Side-chain changes in a minibinder against an N-acetyltransferase domain protein

The starting design is a 93-residue minibinder that lays one strand and two helices against its target, an N-acetyltransferase domain-containing protein from Gammaproteobacteria. All structures and binding effects here are predicted; none is measured.

Target: MDDTIDFLETAANCSLFHRISAYMTAELRESGHDQPEGSLTVADLQHAHAIFACRELSILGMIVVRLPADAEPARLYRLWIVPSARRSGIGRALMMQAERFVAGEGVQAIEFDTGQDLIPAVALYRSLDYKEKPFLERSPRSLLFRKSLASFQPEFERPTNTP

Starting design: MRDSSLAIYIYREGTDERRPLSDEEIRRKLKRALRRYGLDDLFERIEEAAKERDIDDPGDQALFFLELFFEIYQEKNGKFDPRDEFIKVLRDE

Predicted starting complex, target first:
Amino acid sequence: MDDTIDFLETAANCSLFHRISAYMTAELRESGHDQPEGSLTVADLQHAHAIFACRELSILGMIVVRLPADAEPARLYRLWIVPSARRSGIGRALMMQAERFVAGEGVQAIEFDTGQDLIPAVALYRSLDYKEKPFLERSPRSLLFRKSLASFQPEFERPTNTP
Amino acid sequence: MRDSSLAIYIYREGTDERRPLSDEEIRRKLKRALRRYGLDDLFERIEEAAKERDIDDPGDQALFFLELFFEIYQEKNGKFDPRDEFIKVLRDE
Repeated sequence: MDDTIDFLETAANCSLFHRISAYMTAELRESGHDQPEGSLTVADLQHAHAIFACRELSILGMIVVRLPADAEPARLYRLWIVPSARRSGIGRALMMQAERFVAGEGVQAIEFDTGQDLIPAVALYRSLDYKEKPFLERSPRSLLFRKSLASFQPEFERPTNTP
Repeated sequence: MRDSSLAIYIYREGTDERRPLSDEEIRRKLKRALRRYGLDDLFERIEEAAKERDIDDPGDQALFFLELFFEIYQEKNGKFDPRDEFIKVLRDE
């Protein structure tokens, strides 16, 4: 069995992104699952980047990353995994790749909010060491997650004591 | 950055091979897909449509070609799952 994951990345302000994401979310709506759904404005999409996870030539999940201006954290949106691929490591792979992308862009933190009732997603974020707090400004049931990426700093200088 | 923000990446997890596909790579993959599906005579019409819409940037043209290809494919075949077909086109060597 091939468990290999490929990543497909594109800007979130192009038609390719919109077509793929619309198809994936239409399947969610037909299955009756709730989903975080929202159209980002054109201005919001100027700095947004999409990562899709693929296995065996099928796109099984997505996440959107919005890079900040300057010292603000990056924000994550639209983490979605098709129902048939849940509990198969796709969500974790997407989050870890988003963290690598954000760190590679020189951004030192990630922040996002979500509903506390999204139990599997909340469990995933906790397993990735995000710190959480209530986000009552959004709603009584919202959580704000934040992770510092300062510990992700690339090893610019290899240890000289290695061969 | 200038903003031709139409870069497309496709790469295996855990490798160091993350790089954008060039416009020429995308065009070549599209031409092969058109030929594979018996639609290679449509490439000229797709280029003509891009000229009519005044699309000069090669990245914008490549994206327009991909979208038009998938619209035509869906019309001819009735069913289209972009999750399967986009990856097949982009991974084809």

Binder Tyr9, Tyr11 and Glu13 form backbone hydrogen bonds with target Glu9, Phe7 and Ile5. Binder helix 3 meets target Ser15, Leu16 and Arg19, while helix 4 reaches target Leu57 and Ile59. Each trial changes the parent, meaning the best binder so far.

Trial 1. Binder loop residue Ala7 grazes target Glu9 to Ala11, and Glu67 in helix 3 hydrogen-bonds to target Ser15. Does A7H with E67W gain or lose affinity?

Result: Predicted affinity falls sharply, and the parent stays. No reliable pose emerges, so contacts cannot explain the loss, though tryptophan may fit poorly at this polar site.

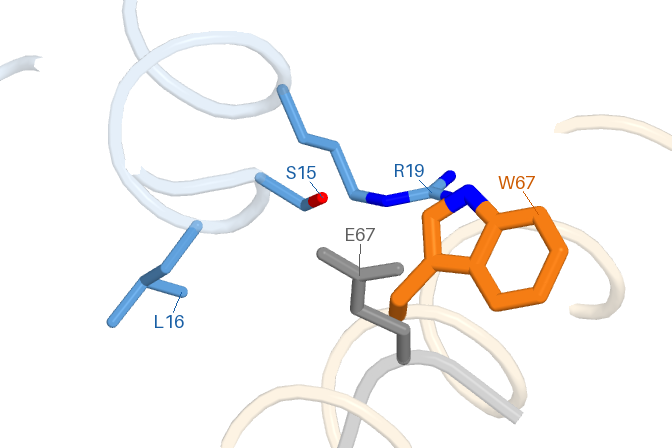
E67W overlaid on the parent's pose, with the old side chain gray, the new one orange, and target Ser15, Leu16 and Arg19 blue. In every panel, a dashed line is a polar contact in that particular model; a bond that most other predictions lack is treated as absent in the text.

Trial 2. Binder strand residue Tyr11 rests against target Phe7 and hydrogen-bonds to target Glu9 and Gln97. Gln74 in helix 3 just reaches target Arg19. Does Y11K with Q74M help or harm?

Result: It helps predicted binding, and this variant becomes the parent. In a shifted pose, Lys11 keeps the backbone pairing and the bond to target Gln97, despite the like charge of target Arg100 nearby. Met74 settles against target Tyr23, Trp80 and Val82. This new hydrophobic contact plausibly contributes, though neither change is tested alone.

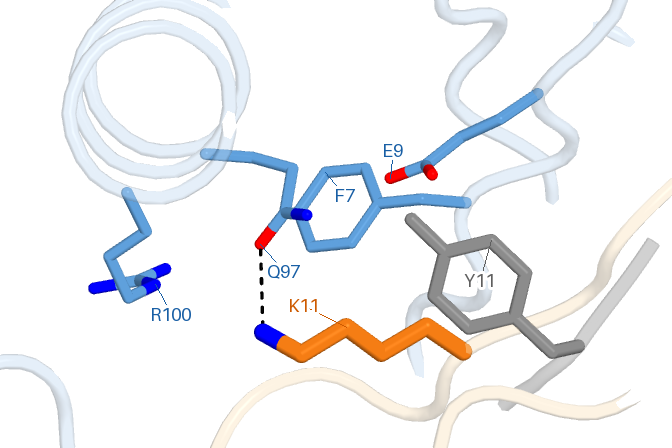
Y11K with target Phe7, Glu9, Gln97 and Arg100.

Trial 3. Binder strand residue Arg12 touches target Thr4 and forms a salt bridge with target Asp6. Leu66 in helix 3 contacts target Leu57. Say we introduce R12I and L66K: gain, loss or no real change?

Result: A large predicted loss, so the parent stays. Ile12 has no lasting contact, Lys66 lies against target Leu8, Cys54 and Ile59, and the strand pairing slips out of register. Losing a salt bridge and placing a charge among nonpolar residues may both cost.

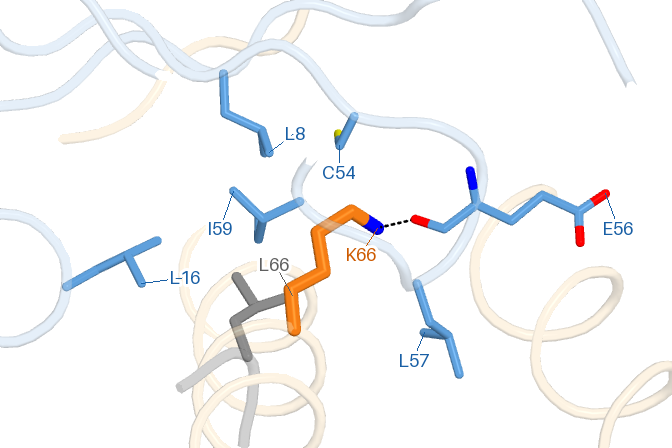
L66K with target Leu8, Leu16, Cys54, Glu56, Leu57 and Ile59.

Trial 4. Binder loop residue Leu6 skims target Thr10 and Ala11, and Phe69 in helix 3 lies on target Leu57 and Ser58. How does binding fare with L6Y and F69Q?

Result: Predicted binding is impaired, and both are dropped. Tyr6 gains a backbone hydrogen bond to target Thr10 and touches target Cys14. Gln69 hydrogen-bonds to target Ser58 and the Leu57 backbone. These bonds may not repay the lost hydrophobic packing on that leucine.

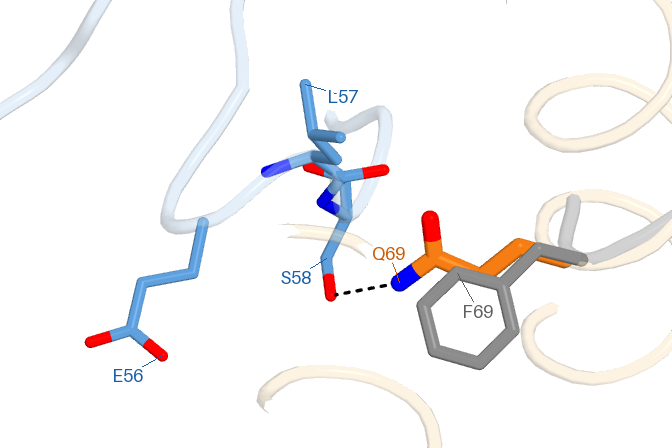
F69Q with target Glu56, Leu57 and Ser58.

Trial 5. Binder Lys29 in helix 1 touches target Leu57, while binder Glu67 bonds to target Ser15 and now forms a salt bridge with target Arg19. Would K29F with E67Y help or hurt?

Result: It hurts greatly in the prediction, and the parent stays. The binder moves, putting Phe29 on target Leu8, Cys54 and Leu57, and Tyr67 on target Phe17 and Ile20. Losing the glutamate's polar anchoring is a plausible cause.

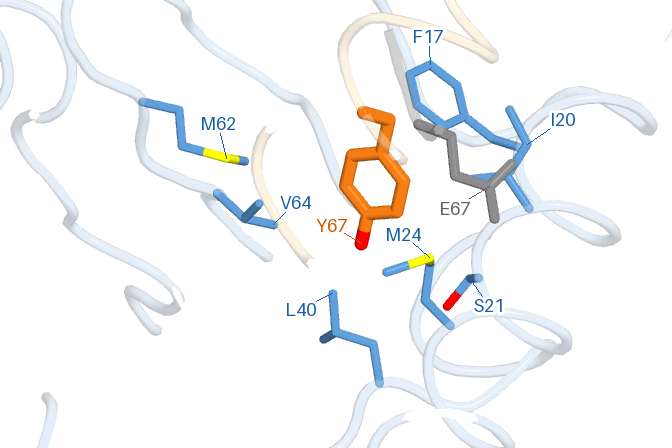
E67Y, with the parent overlaid on the new pose, near target Phe17, Ile20, Ser21 and Met24.

Trial 6. Binder loop residue Gly14 has no lasting target contact, and Lys29 leans on target Leu57. Does G14A with K29Q gain or lose affinity?

Result: It loses a great deal of predicted affinity and is dropped. Neither new residue holds a contact, the pose shifts, and binder Lys11 leaves target Gln97. The contacts give no clear cause, although the loop may need glycine's backbone freedom.

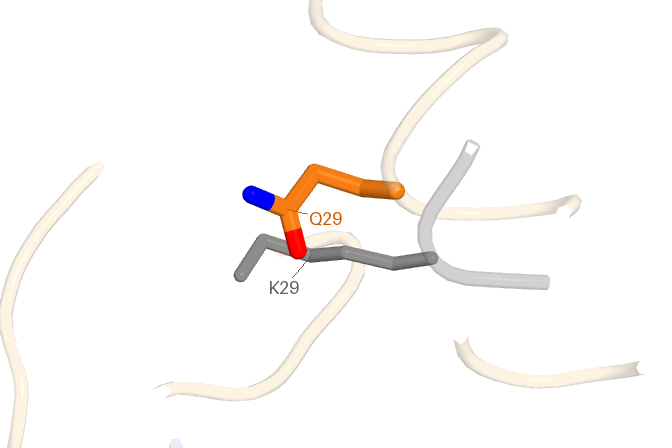
K29Q, with the parent overlaid on the new pose and no target residue close enough to draw.

Trial 7. Binder Leu42 in helix 2 makes no consistent target contact, and Phe69 covers target Leu57 and Ser58. Does L42R with F69L help or harm?

Result: It helps predicted binding, and both carry forward. Leu69 keeps contact with target Leu57, which binder Leu21 now joins, while binder Leu66 moves to target Leu16. A smaller hydrophobic residue may let its neighbors settle better. Arg42 stays off the interface, but an indirect contribution is possible.

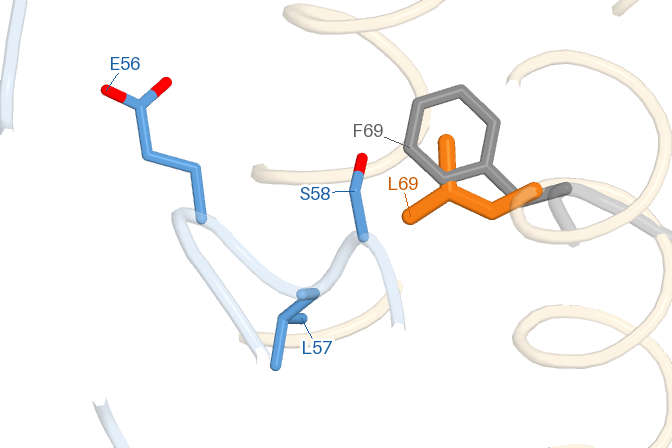
F69L with target Glu56, Leu57 and Ser58.

Trial 8. Binder Leu69 touches target Leu57, and its neighbor Phe70 nestles among target Arg19, Ile20, Tyr23, Ile59 and Val82. Suppose we make L69W and F70V: gain, loss or no real change?

Result: A large computed loss, so the parent stays. Trp69 spreads across target Leu57 to Ile59, but Val70 reaches only target Ile20 and Ile59. Valine probably underfills the site the ring occupies, and tryptophan's bulk may add to the cost.

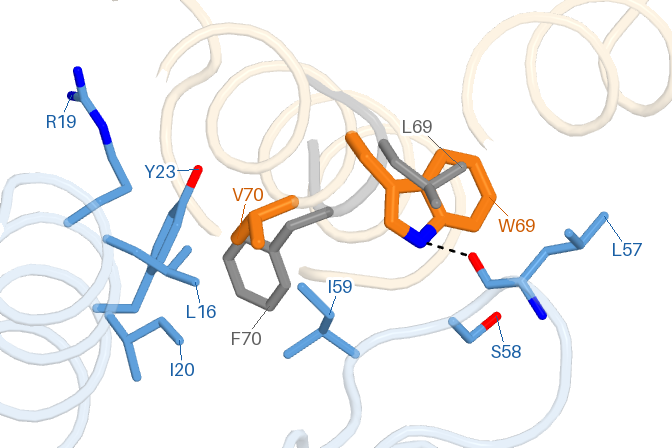
F70V and L69W with target Arg19, Ile20, Tyr23, Leu57, Ser58 and Ile59.

Trial 9. Binder Arg12 contacts target Thr4 and pairs with the charge of target Asp6. Glu25 in helix 1 brushes target Leu57. What is the outcome of R12F with E25P?

Result: Predicted binding is severely impaired, and neither is kept. Phe12 touches target Asp6 without a salt bridge, and binder Ala7 and Glu13 lose their original backbone bonds. As in trial 3, arginine's loss may unsettle the strand, though proline could also disturb helix 1.

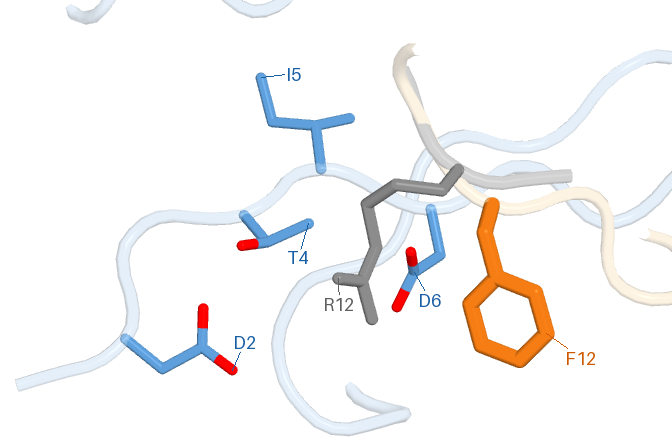
R12F with target Asp2, Thr4, Ile5 and Asp6.

Trial 10. Binder strand residue Tyr9 pairs with target Glu9 through the backbone, and Tyr37 in helix 1 has no persistent target contact. Would Y9F with Y37F help or hurt?

Result: Neither, by the prediction, and the parent stays. Phe9 keeps the pairing and Phe37 remains unengaged, suggesting that both hydroxyls are dispensable.

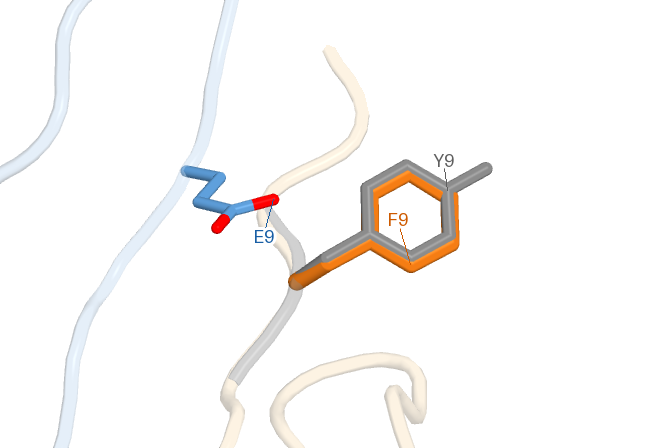
Y9F with target Glu9.

Trial 11. In the binder's loops, Ile8 lightly touches target Leu8 to Thr10, and Arg18 forms a salt bridge with target Glu9. Does I8S with R18N gain or lose affinity?

Result: It loses predicted affinity and is dropped. Both new residues make only glancing contacts, and in the shifted pose binder Ala7 and Tyr9 lose their backbone bonds to the target. The salt bridge, the isoleucine or both may steady the strand.

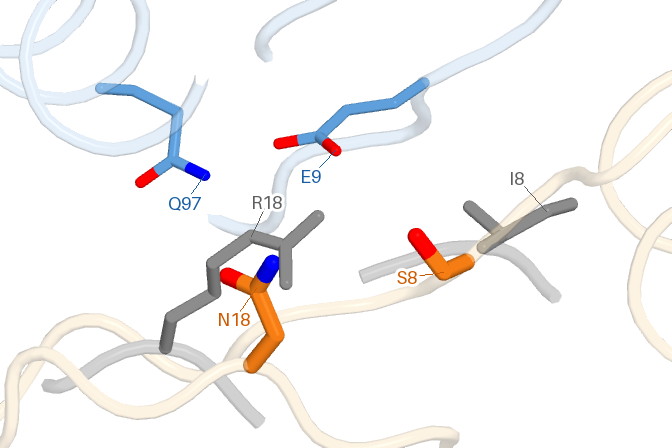
I8S and R18N, with the parent overlaid on the new pose, near target Glu9 and Gln97.

Trial 12. Binder Ala7 makes a backbone hydrogen bond to target Thr10, and binder loop residue Phe80 grazes target Tyr23. Say we introduce A7P and F80I: gain, loss or no real change?

Result: No real change is predicted, so the parent stays. Pro7 keeps the bond and Ile80 the faint contact, so little seems to depend on the original side chains.

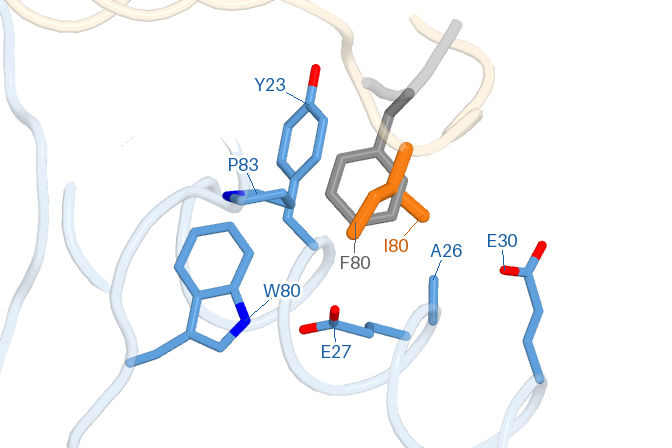
F80I with target Tyr23, Ala26, Glu27, Glu30, Trp80 and Pro83.

Trial 13. Binder Ala7 bonds to target Thr10, while binder Lys11 pairs with target Phe7 and rests on target Gln97. How does binding fare with A7S and K11N?

Result: Predicted binding is about unchanged, and neither is kept. Both backbone bonds survive. Asn11 gives up the packing on target Gln97, which therefore appears minor.

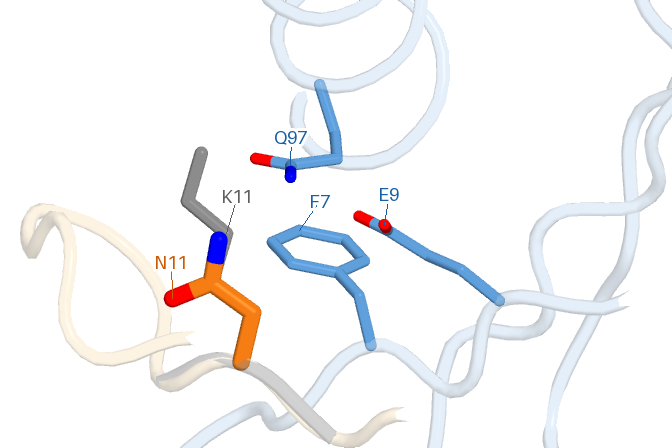
K11N with target Phe7, Glu9 and Gln97.

Trial 14. In binder helix 1, Ile26 skims target Leu57 and Lys29 presses against it. Would I26A with K29A help or hurt?

Result: It helps the modelled interaction and becomes the parent. Both alanines keep those contacts, and binder Phe70 gains contact with target Trp80. Smaller side chains may let the helices seat better, but the contacts explain little.

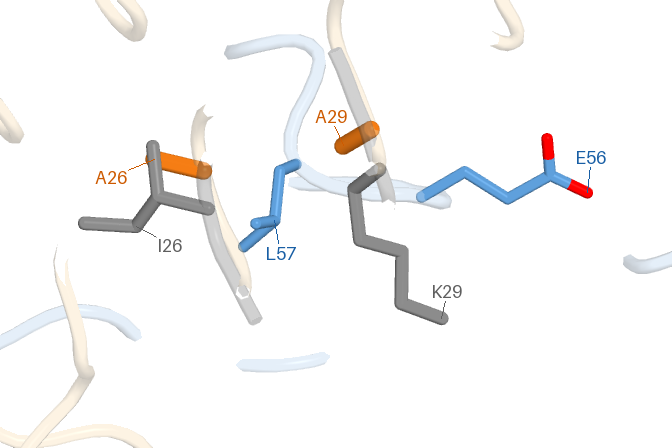
K29A and I26A with target Glu56 and Leu57.

Trial 15. The binder's terminal Met1 has no lasting target contact. Its loop residue Glu13 pairs with the backbone of target Ile5 and lies against target Ile5 and Phe7. Does M1P with E13Q gain or lose affinity?

Result: Neither gain nor loss is predicted, and the parent stays. Pro1 remains unengaged and Gln13 keeps the same contacts, so the negative charge seems unnecessary.

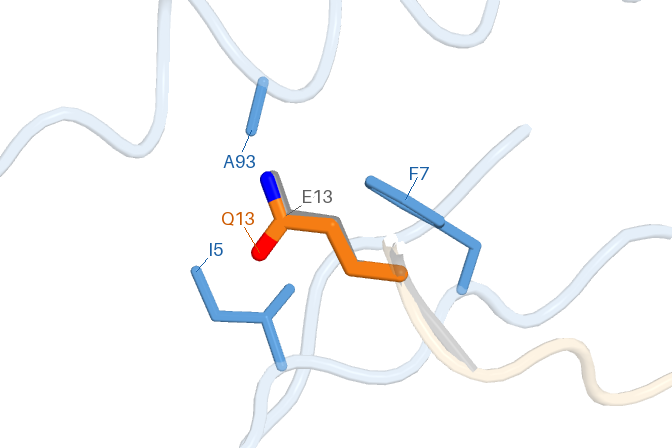
E13Q with target Ile5, Phe7 and Ala93.

The best design comes from trial 14. It carries Y11K, I26A, K29A, L42R, F69L and Q74M, has a confidently modelled interface, and is predicted to bind far better than the start.

Final design: MRDSSLAIYIKREGTDERRPLSDEEARRALKRALRRYGLDDRFERIEEAAKERDIDDPGDQALFFLELLFEIYMEKNGKFDPRDEFIKVLRDE

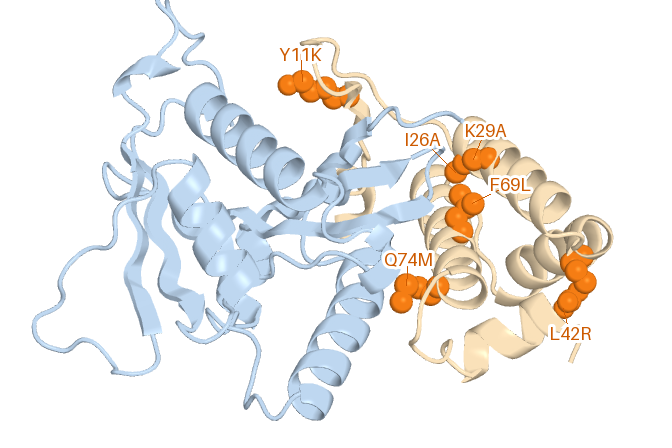
The final complex, with the target pale blue, the binder pale orange and side chains that differ from the start as orange spheres.

The predictions favor a binder whose residues 7 to 13 run along target Ile5 to Thr10, held by backbone hydrogen bonds. Positions 7, 9, 11 and 13 tolerate some variety, while arginines at 12 and 18 appear to suit target Asp6 and Glu9. In helix 3, they favor glutamates at 67 and 71 facing target Arg19, an aromatic ring at 70 among target Ile20, Tyr23 and Ile59, and methionine at 74 against target Tyr23 and Val82. Around target Leu57 they favor modest nonpolar side chains: leucine at binder position 69 and alanines at 26 and 29.

The predictions disfavor hydrophobic replacements for binder Arg12, aromatics at 67, lysine at 66, a polar or very bulky residue at 69, a small one at 70, and possibly any loss of Gly14. Because every change comes with a partner, each of these preferences remains an inference.